Student: The target is a DUF4351 domain-containing protein from Fimbriiglobus ruber.

Target sequence: MEMTESQVVNEWISRGEARGRLVGRRQSLLRLLTKRFSGAVPDEVVRFINEQESPEVLDHWFDAAVEVYTFPQFLAVLKM

Starting antibody Fv: VH: EVQLQESGPSLVKPSQTLSLTCSVTGDSVTSNAWSWIRKFPGNKLEYMGYIIQRGNTYYHPSLKSRISITRDTSKNQYYLQLNSVTTEDTATYYCASGDGSVWGAGTTVTVSS VL: DIVLTQSPATLSVTPGDSVSLSCRASQSVFIALHWYQQKSHESPRLLIKYISTRESGIPSRFSGSGSGTDFTLSINSVETEDFGMYFCQQTDAEPYTFGGGTKLEIK

Predicted starting complex, target first:
């Protein structure tokens, strides 16, 4: 069954909104890590964050990045 | 630019307490995590412990009964205290930022009668 | 405790040679593996953090790679200023530990 032109446009918008929310979450988390832990986020961590497709996991990681005391403690959350 | 400098005695007698100071310039002692690391004769490095921004500490388990890391915000310094030293505590002692990006020059402490 | 075993203990090279230094961990250290240089009468200098991230000001001839338990520091075209000791460190599990070091010396 072929989607109508209106259904195709709505699907595009929905995918764009989902992708925008992922990009926004990734960028906010990376910025927070840079500010809290003084300097460039390690390349491996950047890769882990950019490969994460779950907004819920990214939100969990953000909450951890606010709450932990040290970067190694953040990494312990990340590796789960 | 953050700079760290150790100070304290170069000779301590067995059973005494080793007390070292790390003076921090270019950063507040409460704005970062700070550590103590020592290097034994023979090039063995040991991570002794750290103090974080909130003031919580971590200590190496083998030292836990006799180590203390504290800080003084007004002097912008943090401290190592190691009780009941033996000749096995002879080492070069370094202060460092928690991420290892900045180190002091190190101070050599000999424990001898 | 996590033991880090570095090899070789000594590596003798001529300036211009390319070398690789090994660090093996007794269990996985995730990505929390770092490399330090220490020259005679100096404090340790952070070169590489978290396997492969070069610290600011470190020349591009230094690079790190590896995963889990097996890690490598590579120096492309060794310069005279590179001779000294090299240590790996893990910060995945407390107590944090260092390797025994590799001495890079002139042939």

Tutor: All the structures here are computed, and every effect on binding is a prediction drawn from them, not a measurement.

Student: Numbering sequentially along each chain, with H: for heavy and L: for light, what does L:Y50G/L:T53I do?

Tutor: In CDR-L2, L:Tyr50 rests against target Pro42, Phe71 and Leu75, while L:Thr53 touches Pro42 and hydrogen-bonds to the Asp43 backbone. Predicted binding is much weaker, with no reliable complex. Glycine leaves no ring to cover that hydrophobic patch, and isoleucine has no hydroxyl, so either could be responsible.

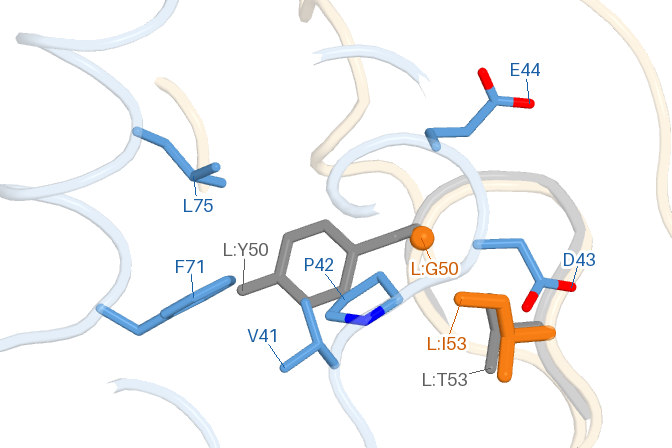
L:Y50G/L:T53I overlaid on the template's pose near target Pro42, Asp43, Phe71 and Leu75, with old side chains gray, new ones orange and target residues blue. Dashes in these pictures mark polar contacts in a single prediction; only those that persist from model to model count as bonds in the text.

Student: What about L:Y50M/L:T53N, replacing the same ring and hydroxyl?

Tutor: Computed binding drops sharply, and the docking is uncertain. Methionine is hydrophobic and asparagine can hydrogen-bond, so general character seems insufficient here. Shape may matter too.

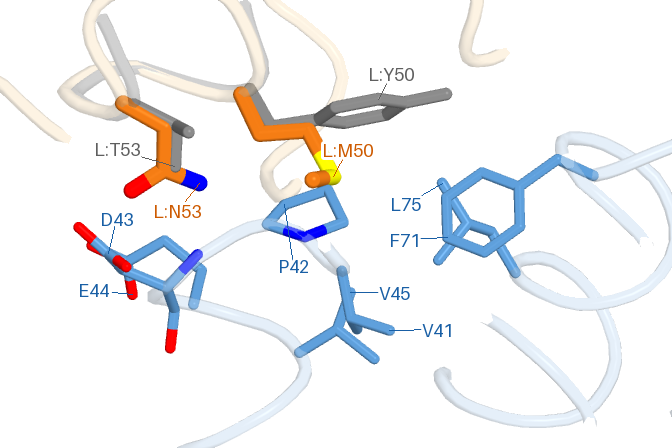
L:Y50M/L:T53N overlaid on the template's pose near target Pro42, Asp43, Phe71 and Leu75.

Student: And L:T53Y/L:Y96Q?

Tutor: Along with L:Thr53 and its backbone bond, this replaces L:Tyr96 in CDR-L3, which only grazes target Pro72. It comes out far behind in the prediction, without a dependable pose. Tyrosine may be too bulky at L:53, or the ring at L:96 may support neighboring loops.

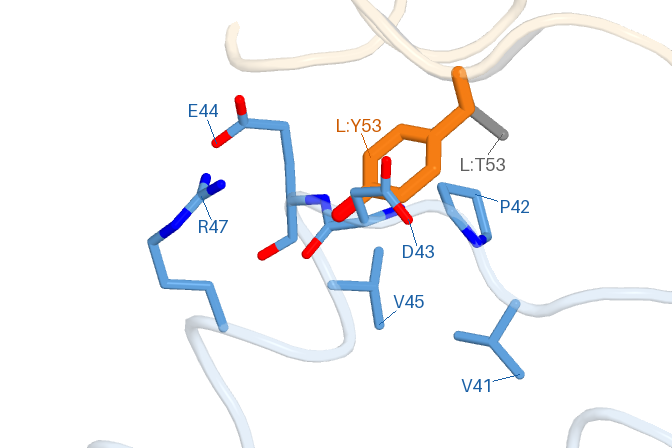
L:T53Y overlaid on the template's pose beside target Pro42, Asp43 and Glu44.

Student: What happens with H:G98F?

Tutor: H:Gly98, in CDR-H3, has no lasting contact with the target. The mutation is predicted to be very helpful, and this design becomes the template. H:Phe98 settles against target Thr70 and Pro72. Aromatic rings pack well on proline, and this one probably fills space that glycine leaves empty.

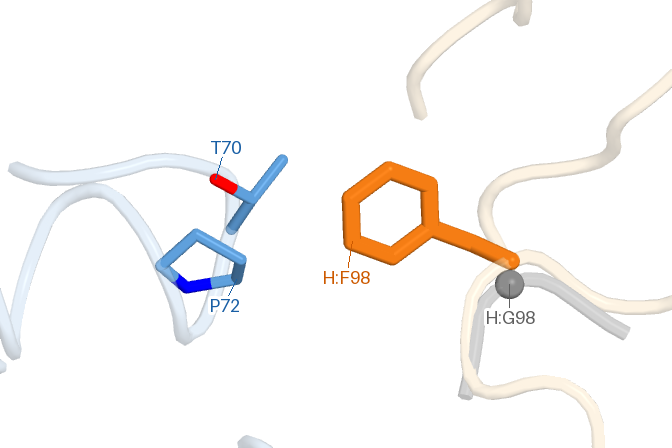
H:G98F with target Thr70 and Pro72.

Student: How does H:A33K fare?

Tutor: H:Ala33, in CDR-H1, makes no consistent target contact. Computed binding is essentially unchanged, so the template stays. H:Lys33 hydrogen-bonds to the backbone of target Tyr69 and lies against Thr70, which H:Tyr50 now also touches, while L:Thr53 slips off Pro42. The cost of restraining a flexible, charged side chain may offset the gains.

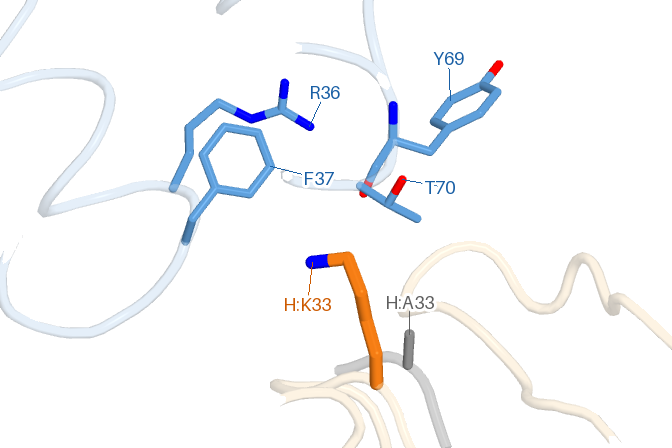
H:A33K with target Tyr69 and Thr70.

Student: What about L:Y50F/L:S52T?

Tutor: L:Tyr50 covers target Pro42, Phe71 and Leu75, and L:Ser52 just brushes Glu44. The pair is predicted to be very harmful. Yet L:Phe50 keeps all three partners, and L:Thr52 packs against Glu44 and hydrogen-bonds to it. The contacts don't explain the loss, which could come from the missing tyrosine hydroxyl or the added methyl.

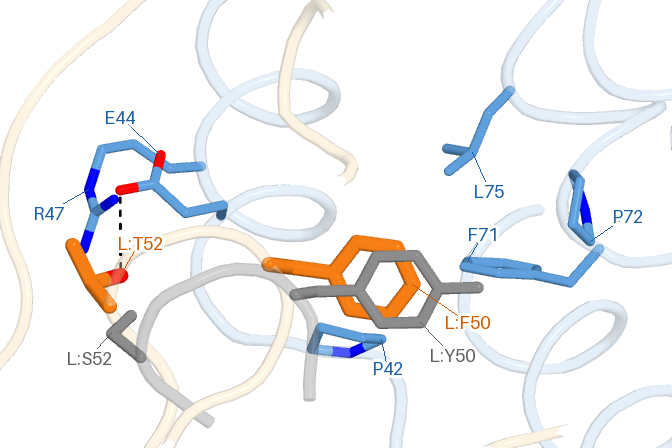
L:Y50F/L:S52T with target Pro42, Glu44, Phe71 and Leu75.

Student: And H:A33K/L:I31M?

Tutor: H:Ala33 has no regular partner, while L:Ile31, in CDR-L1, touches target Glu44, Phe48 and Leu75. Predicted binding is stronger, and both mutations enter the template. H:Lys33 again engages Thr70 and the Tyr69 backbone. L:Met31 trades Leu75 for Val45, and L:Ser52 gains a hydrogen bond to Glu44. Since lysine alone makes little difference, the gain probably comes from methionine, whose unbranched chain may fit this helix better, or from the combination.

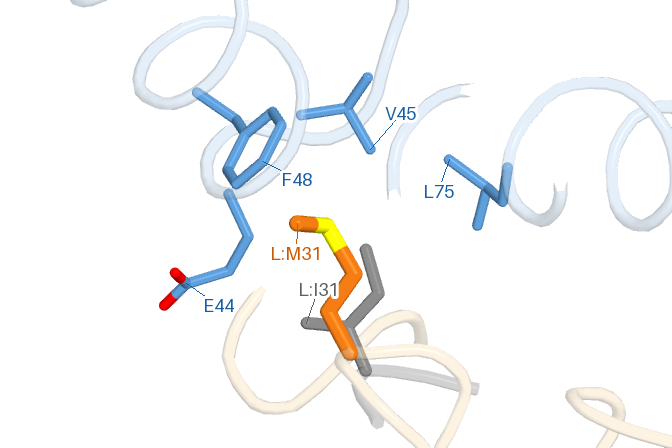
L:I31M with target Glu44, Val45, Phe48 and Leu75.

Student: What does L:F30Y/L:S52H do?

Tutor: L:Phe30, in CDR-L1, sits against target Phe48, Leu78 and Lys79, and L:Ser52 bonds to Glu44. Computed binding goes down steeply, and no convincing complex emerges. A hydroxyl may be unwelcome in that largely hydrophobic patch, or histidine may be too large to stand in for serine.

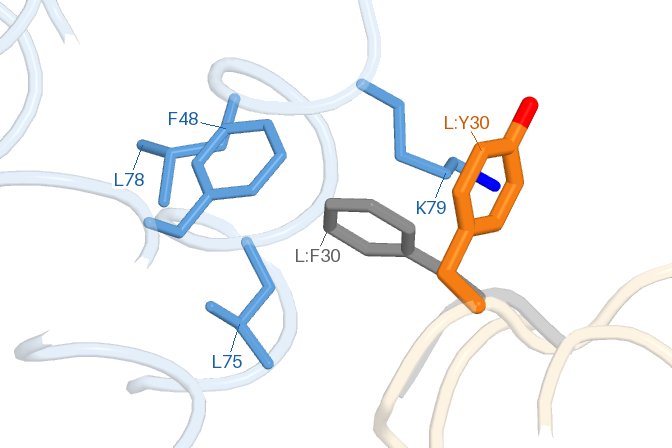
L:F30Y overlaid on the template's pose near target Phe48, Leu78 and Lys79.

Student: How about L:Y50D/L:I51H?

Tutor: L:Tyr50 covers its usual patch around target Phe71, and L:Ile51 leans on Glu44. Predicted binding is far weaker, with the pose unresolved. Aspartate would put a charge on hydrophobic surface near the acidic Glu44, a plausible penalty, though histidine could contribute.

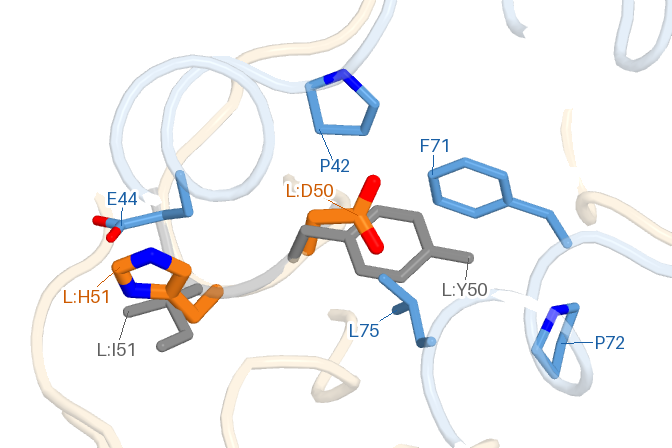
L:Y50D/L:I51H overlaid on the template's pose near target Pro42, Glu44, Phe71 and Leu75.

Student: And H:I52V/L:T91K?

Tutor: H:Ile52, in CDR-H2, contacts target Tyr69, while L:Thr91, in CDR-L3, only skims Pro72. This variant comes out far behind in the prediction. Both new residues keep those contacts, H:Asn56 reaches Tyr69, and L:Met31 reaches Leu75, so the contacts offer no clear cause. One possibility is that lysine brings an unpaired charge into a tight space.

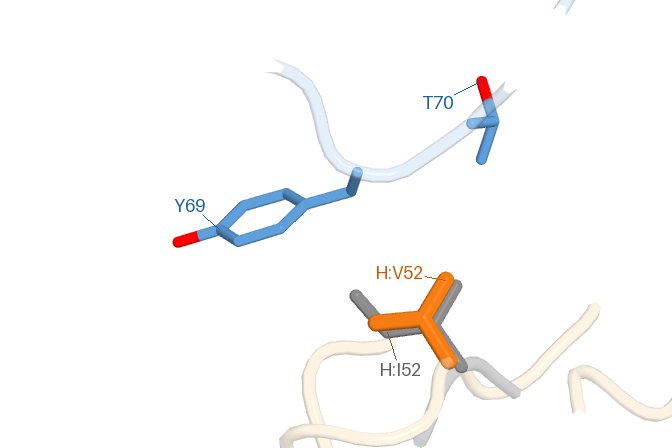
H:I52V with target Tyr69 and Thr70.

Student: What happens with H:Y50W/L:F30L?

Tutor: H:Tyr50, in CDR-H2, lightly touches target Thr70, and L:Phe30 meets Phe48, Leu78 and Lys79. Computed binding falls a long way, leaving no trustworthy pose. Leucine may cover too little of the patch, or tryptophan may crowd its surroundings.

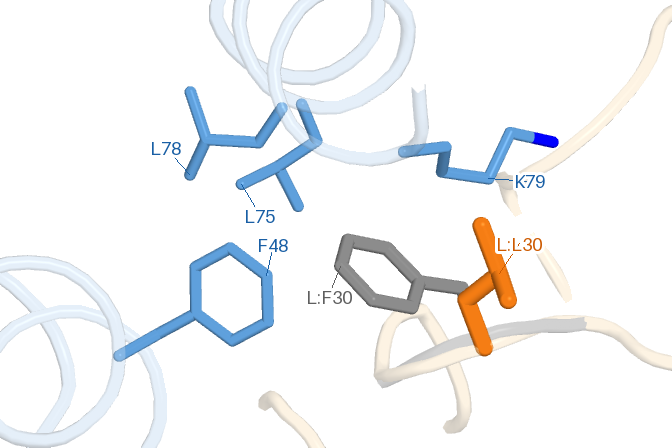
L:F30L overlaid on the template's pose near target Phe48, Leu78 and Lys79.

Student: What about H:K33W/H:R54M?

Tutor: H:Lys33 contacts target Thr70 and the Tyr69 backbone, and H:Arg54, in CDR-H2, lies against Tyr69. The prediction puts this far behind, with no settled binding arrangement. Both positive charges beside Tyr69 are gone. Since alanine is tolerated at H:33, tryptophan's bulk or the loss of arginine seems a likelier cause than the loss of lysine.

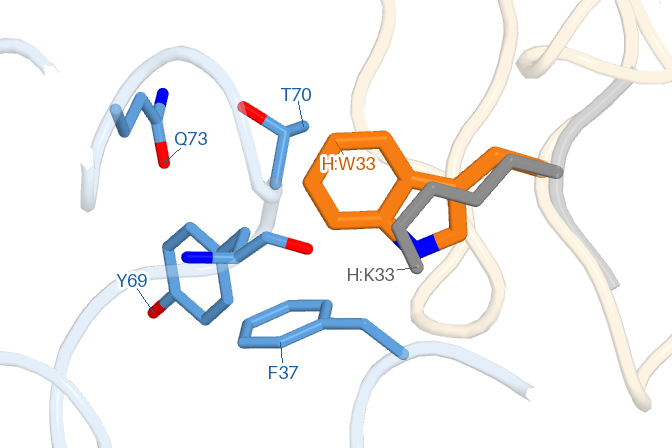
H:K33W overlaid on the template's pose near target Tyr69 and Thr70.

Student: And L:F30V/L:T91D?

Tutor: These replace the ring against target Phe48, Leu78 and Lys79 and the threonine grazing Pro72. They are predicted to be strongly harmful, and the complex is poorly defined. Valine probably lacks the reach, and aspartate may be costly to bury, but this trial cannot separate the two.

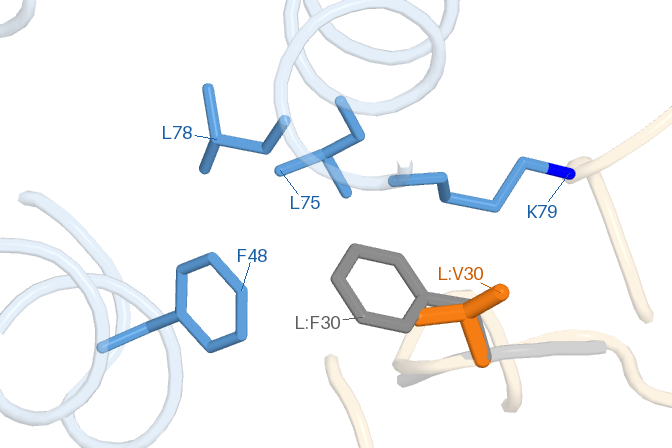
L:F30V overlaid on the template's pose near target Phe48, Leu78 and Lys79.

Student: How does L:D92I/L:A93E fare?

Tutor: In CDR-L3, L:Asp92 forms a salt bridge with target Lys79, and L:Ala93 has no stable contact. Computed binding goes up, and the template takes both mutations. L:Ile92 nestles against Leu75, Ala76 and Lys79, while L:Glu93 finds no steady partner. A backbone hydrogen bond links L:Ser28 with Lys79, and L:Thr91 closes on Pro72. Meanwhile, H:Lys33 loses its bond to Tyr69, and L:Thr53 loosens from Pro42 and Asp43. Hydrophobic packing may be worth more than an exposed salt bridge, though glutamate could help by keeping a negative charge nearby.

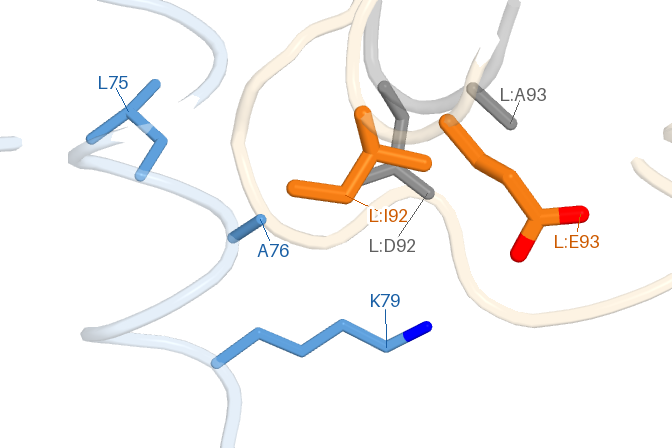
L:D92I/L:A93E with target Leu75, Ala76 and Lys79.

Student: What does L:F30V do alone?

Tutor: L:Phe30 still spans target Phe48, Leu78 and Lys79. With valine, predicted binding is much weaker. L:Val30 reaches only Lys79, and L:Ile92 loses that residue, although L:Met31 picks up Leu75. This single mutation suggests that the ring's reach across to Phe48 and Leu78 matters.

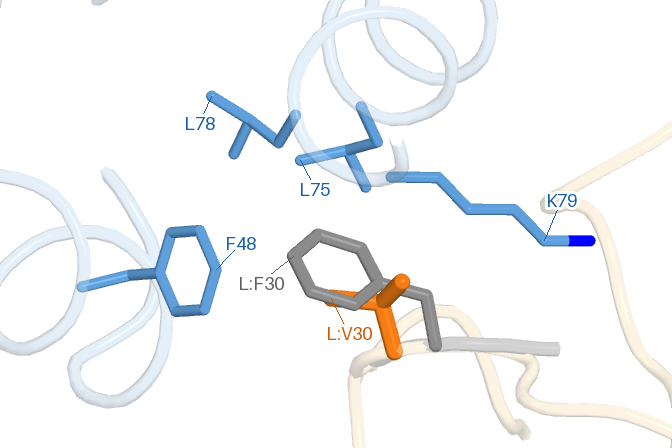
L:F30V with target Phe48, Leu78 and Lys79.

Student: And L:T53H?

Tutor: In this template, L:Thr53 only brushes target Pro42 and Asp43. The mutation sends computed binding sharply down, even though L:His53 hydrogen-bonds to Glu44. The contacts don't account for that, but threonine's compact shape and hydroxyl may suit the loop in ways histidine cannot match.

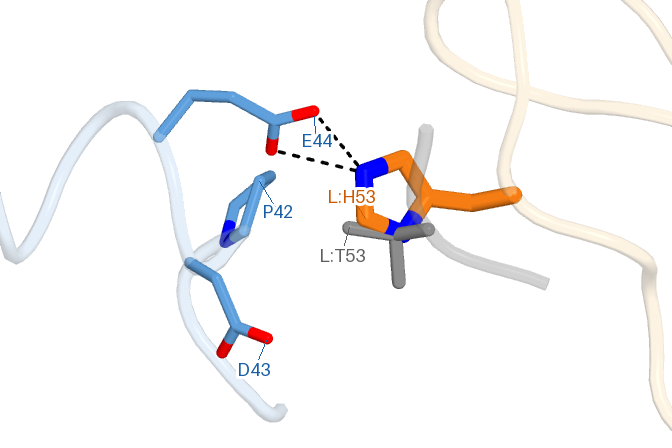
L:T53H with target Pro42, Asp43 and Glu44.

Student: What about H:Y50R?

Tutor: H:Tyr50 now rests against target Thr70. Arginine is predicted to be very harmful and gives no credible pose. It replaces a flat ring with a flexible, charged chain, which probably fits poorly against this uncharged spot.

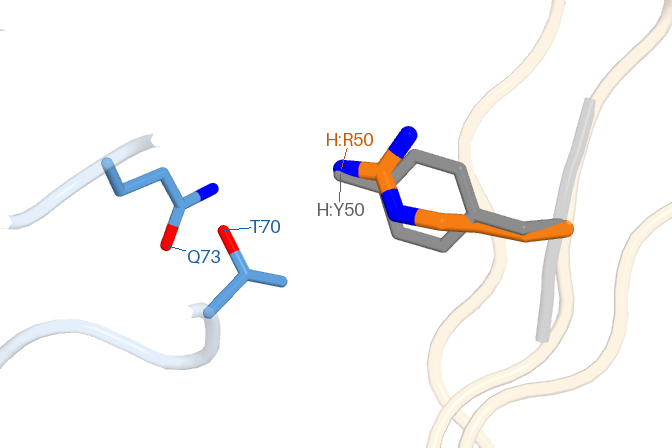
H:Y50R overlaid on the template's pose near target Thr70 and Gln73.

Student: How does L:Y50F/L:T53V turn out?

Tutor: L:Tyr50 lies on target Pro42, Phe71 and Leu75, with L:Thr53 at the fringe of Pro42 and Asp43. The variant comes out far behind in the prediction, and its placement is uncertain. Both mutations roughly preserve shape while removing a hydroxyl, so at least one of those groups probably matters.

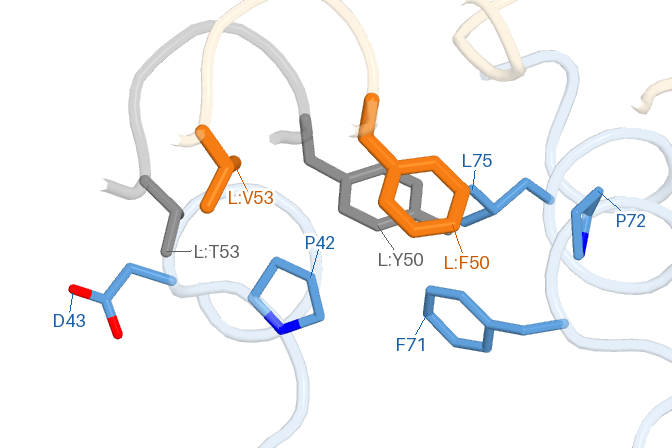
L:Y50F/L:T53V near target Pro42, Asp43, Phe71 and Leu75.

Student: Which design is best overall?

Tutor: The one carrying H:A33K/H:G98F/L:I31M/L:D92I/L:A93E. Its predicted binding is far stronger than the starting design's, and its interface is modelled with confidence.

Its sequence: VH: EVQLQESGPSLVKPSQTLSLTCSVTGDSVTSNKWSWIRKFPGNKLEYMGYIIQRGNTYYHPSLKSRISITRDTSKNQYYLQLNSVTTEDTATYYCASFDGSVWGAGTTVTVSS VL: DIVLTQSPATLSVTPGDSVSLSCRASQSVFMALHWYQQKSHESPRLLIKYISTRESGIPSRFSGSGSGTDFTLSINSVETEDFGMYFCQQTIEEPYTFGGGTKLEIK

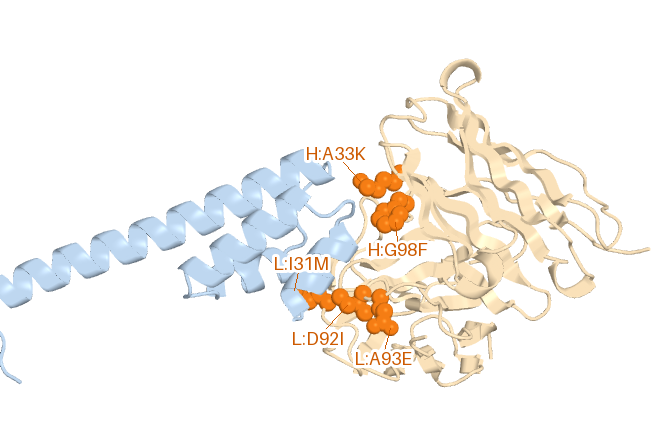
The whole final complex, with the target pale blue, the binder pale orange and side chains that differ from the start as orange spheres.

Student: What does this target want from a binder?

Tutor: The predictions favor well-fitted aromatic and hydrophobic side chains. The clearest cases are H:Phe98 on target Thr70 and Pro72, L:Phe30 on Phe48, Leu78 and Lys79, and H:Tyr50 on Thr70. They also favor keeping L:Tyr50 over Pro42, Phe71 and Leu75, although it is never changed alone.

Around those rings, the preferred design places flexible L:Met31 against target Glu44, Val45 and Phe48, and hydrophobic L:Ile92 against Leu75, Ala76 and Lys79, though both arrive with a second mutation. H:Ile52 and H:Arg54 cover Tyr69, while H:Lys33 seems optional. Small hydroxyl-bearing residues appear to suit L:52, L:53 and L:91.

The predictions argue against shrinking L:Phe30, putting arginine at H:50 or histidine at L:53 and, less certainly, stripping hydroxyls from CDR-L2 or adding charge at L:50 or L:91. An extra hydrogen bond is no guarantee of stronger predicted binding, whereas each improvement here comes with new hydrophobic packing.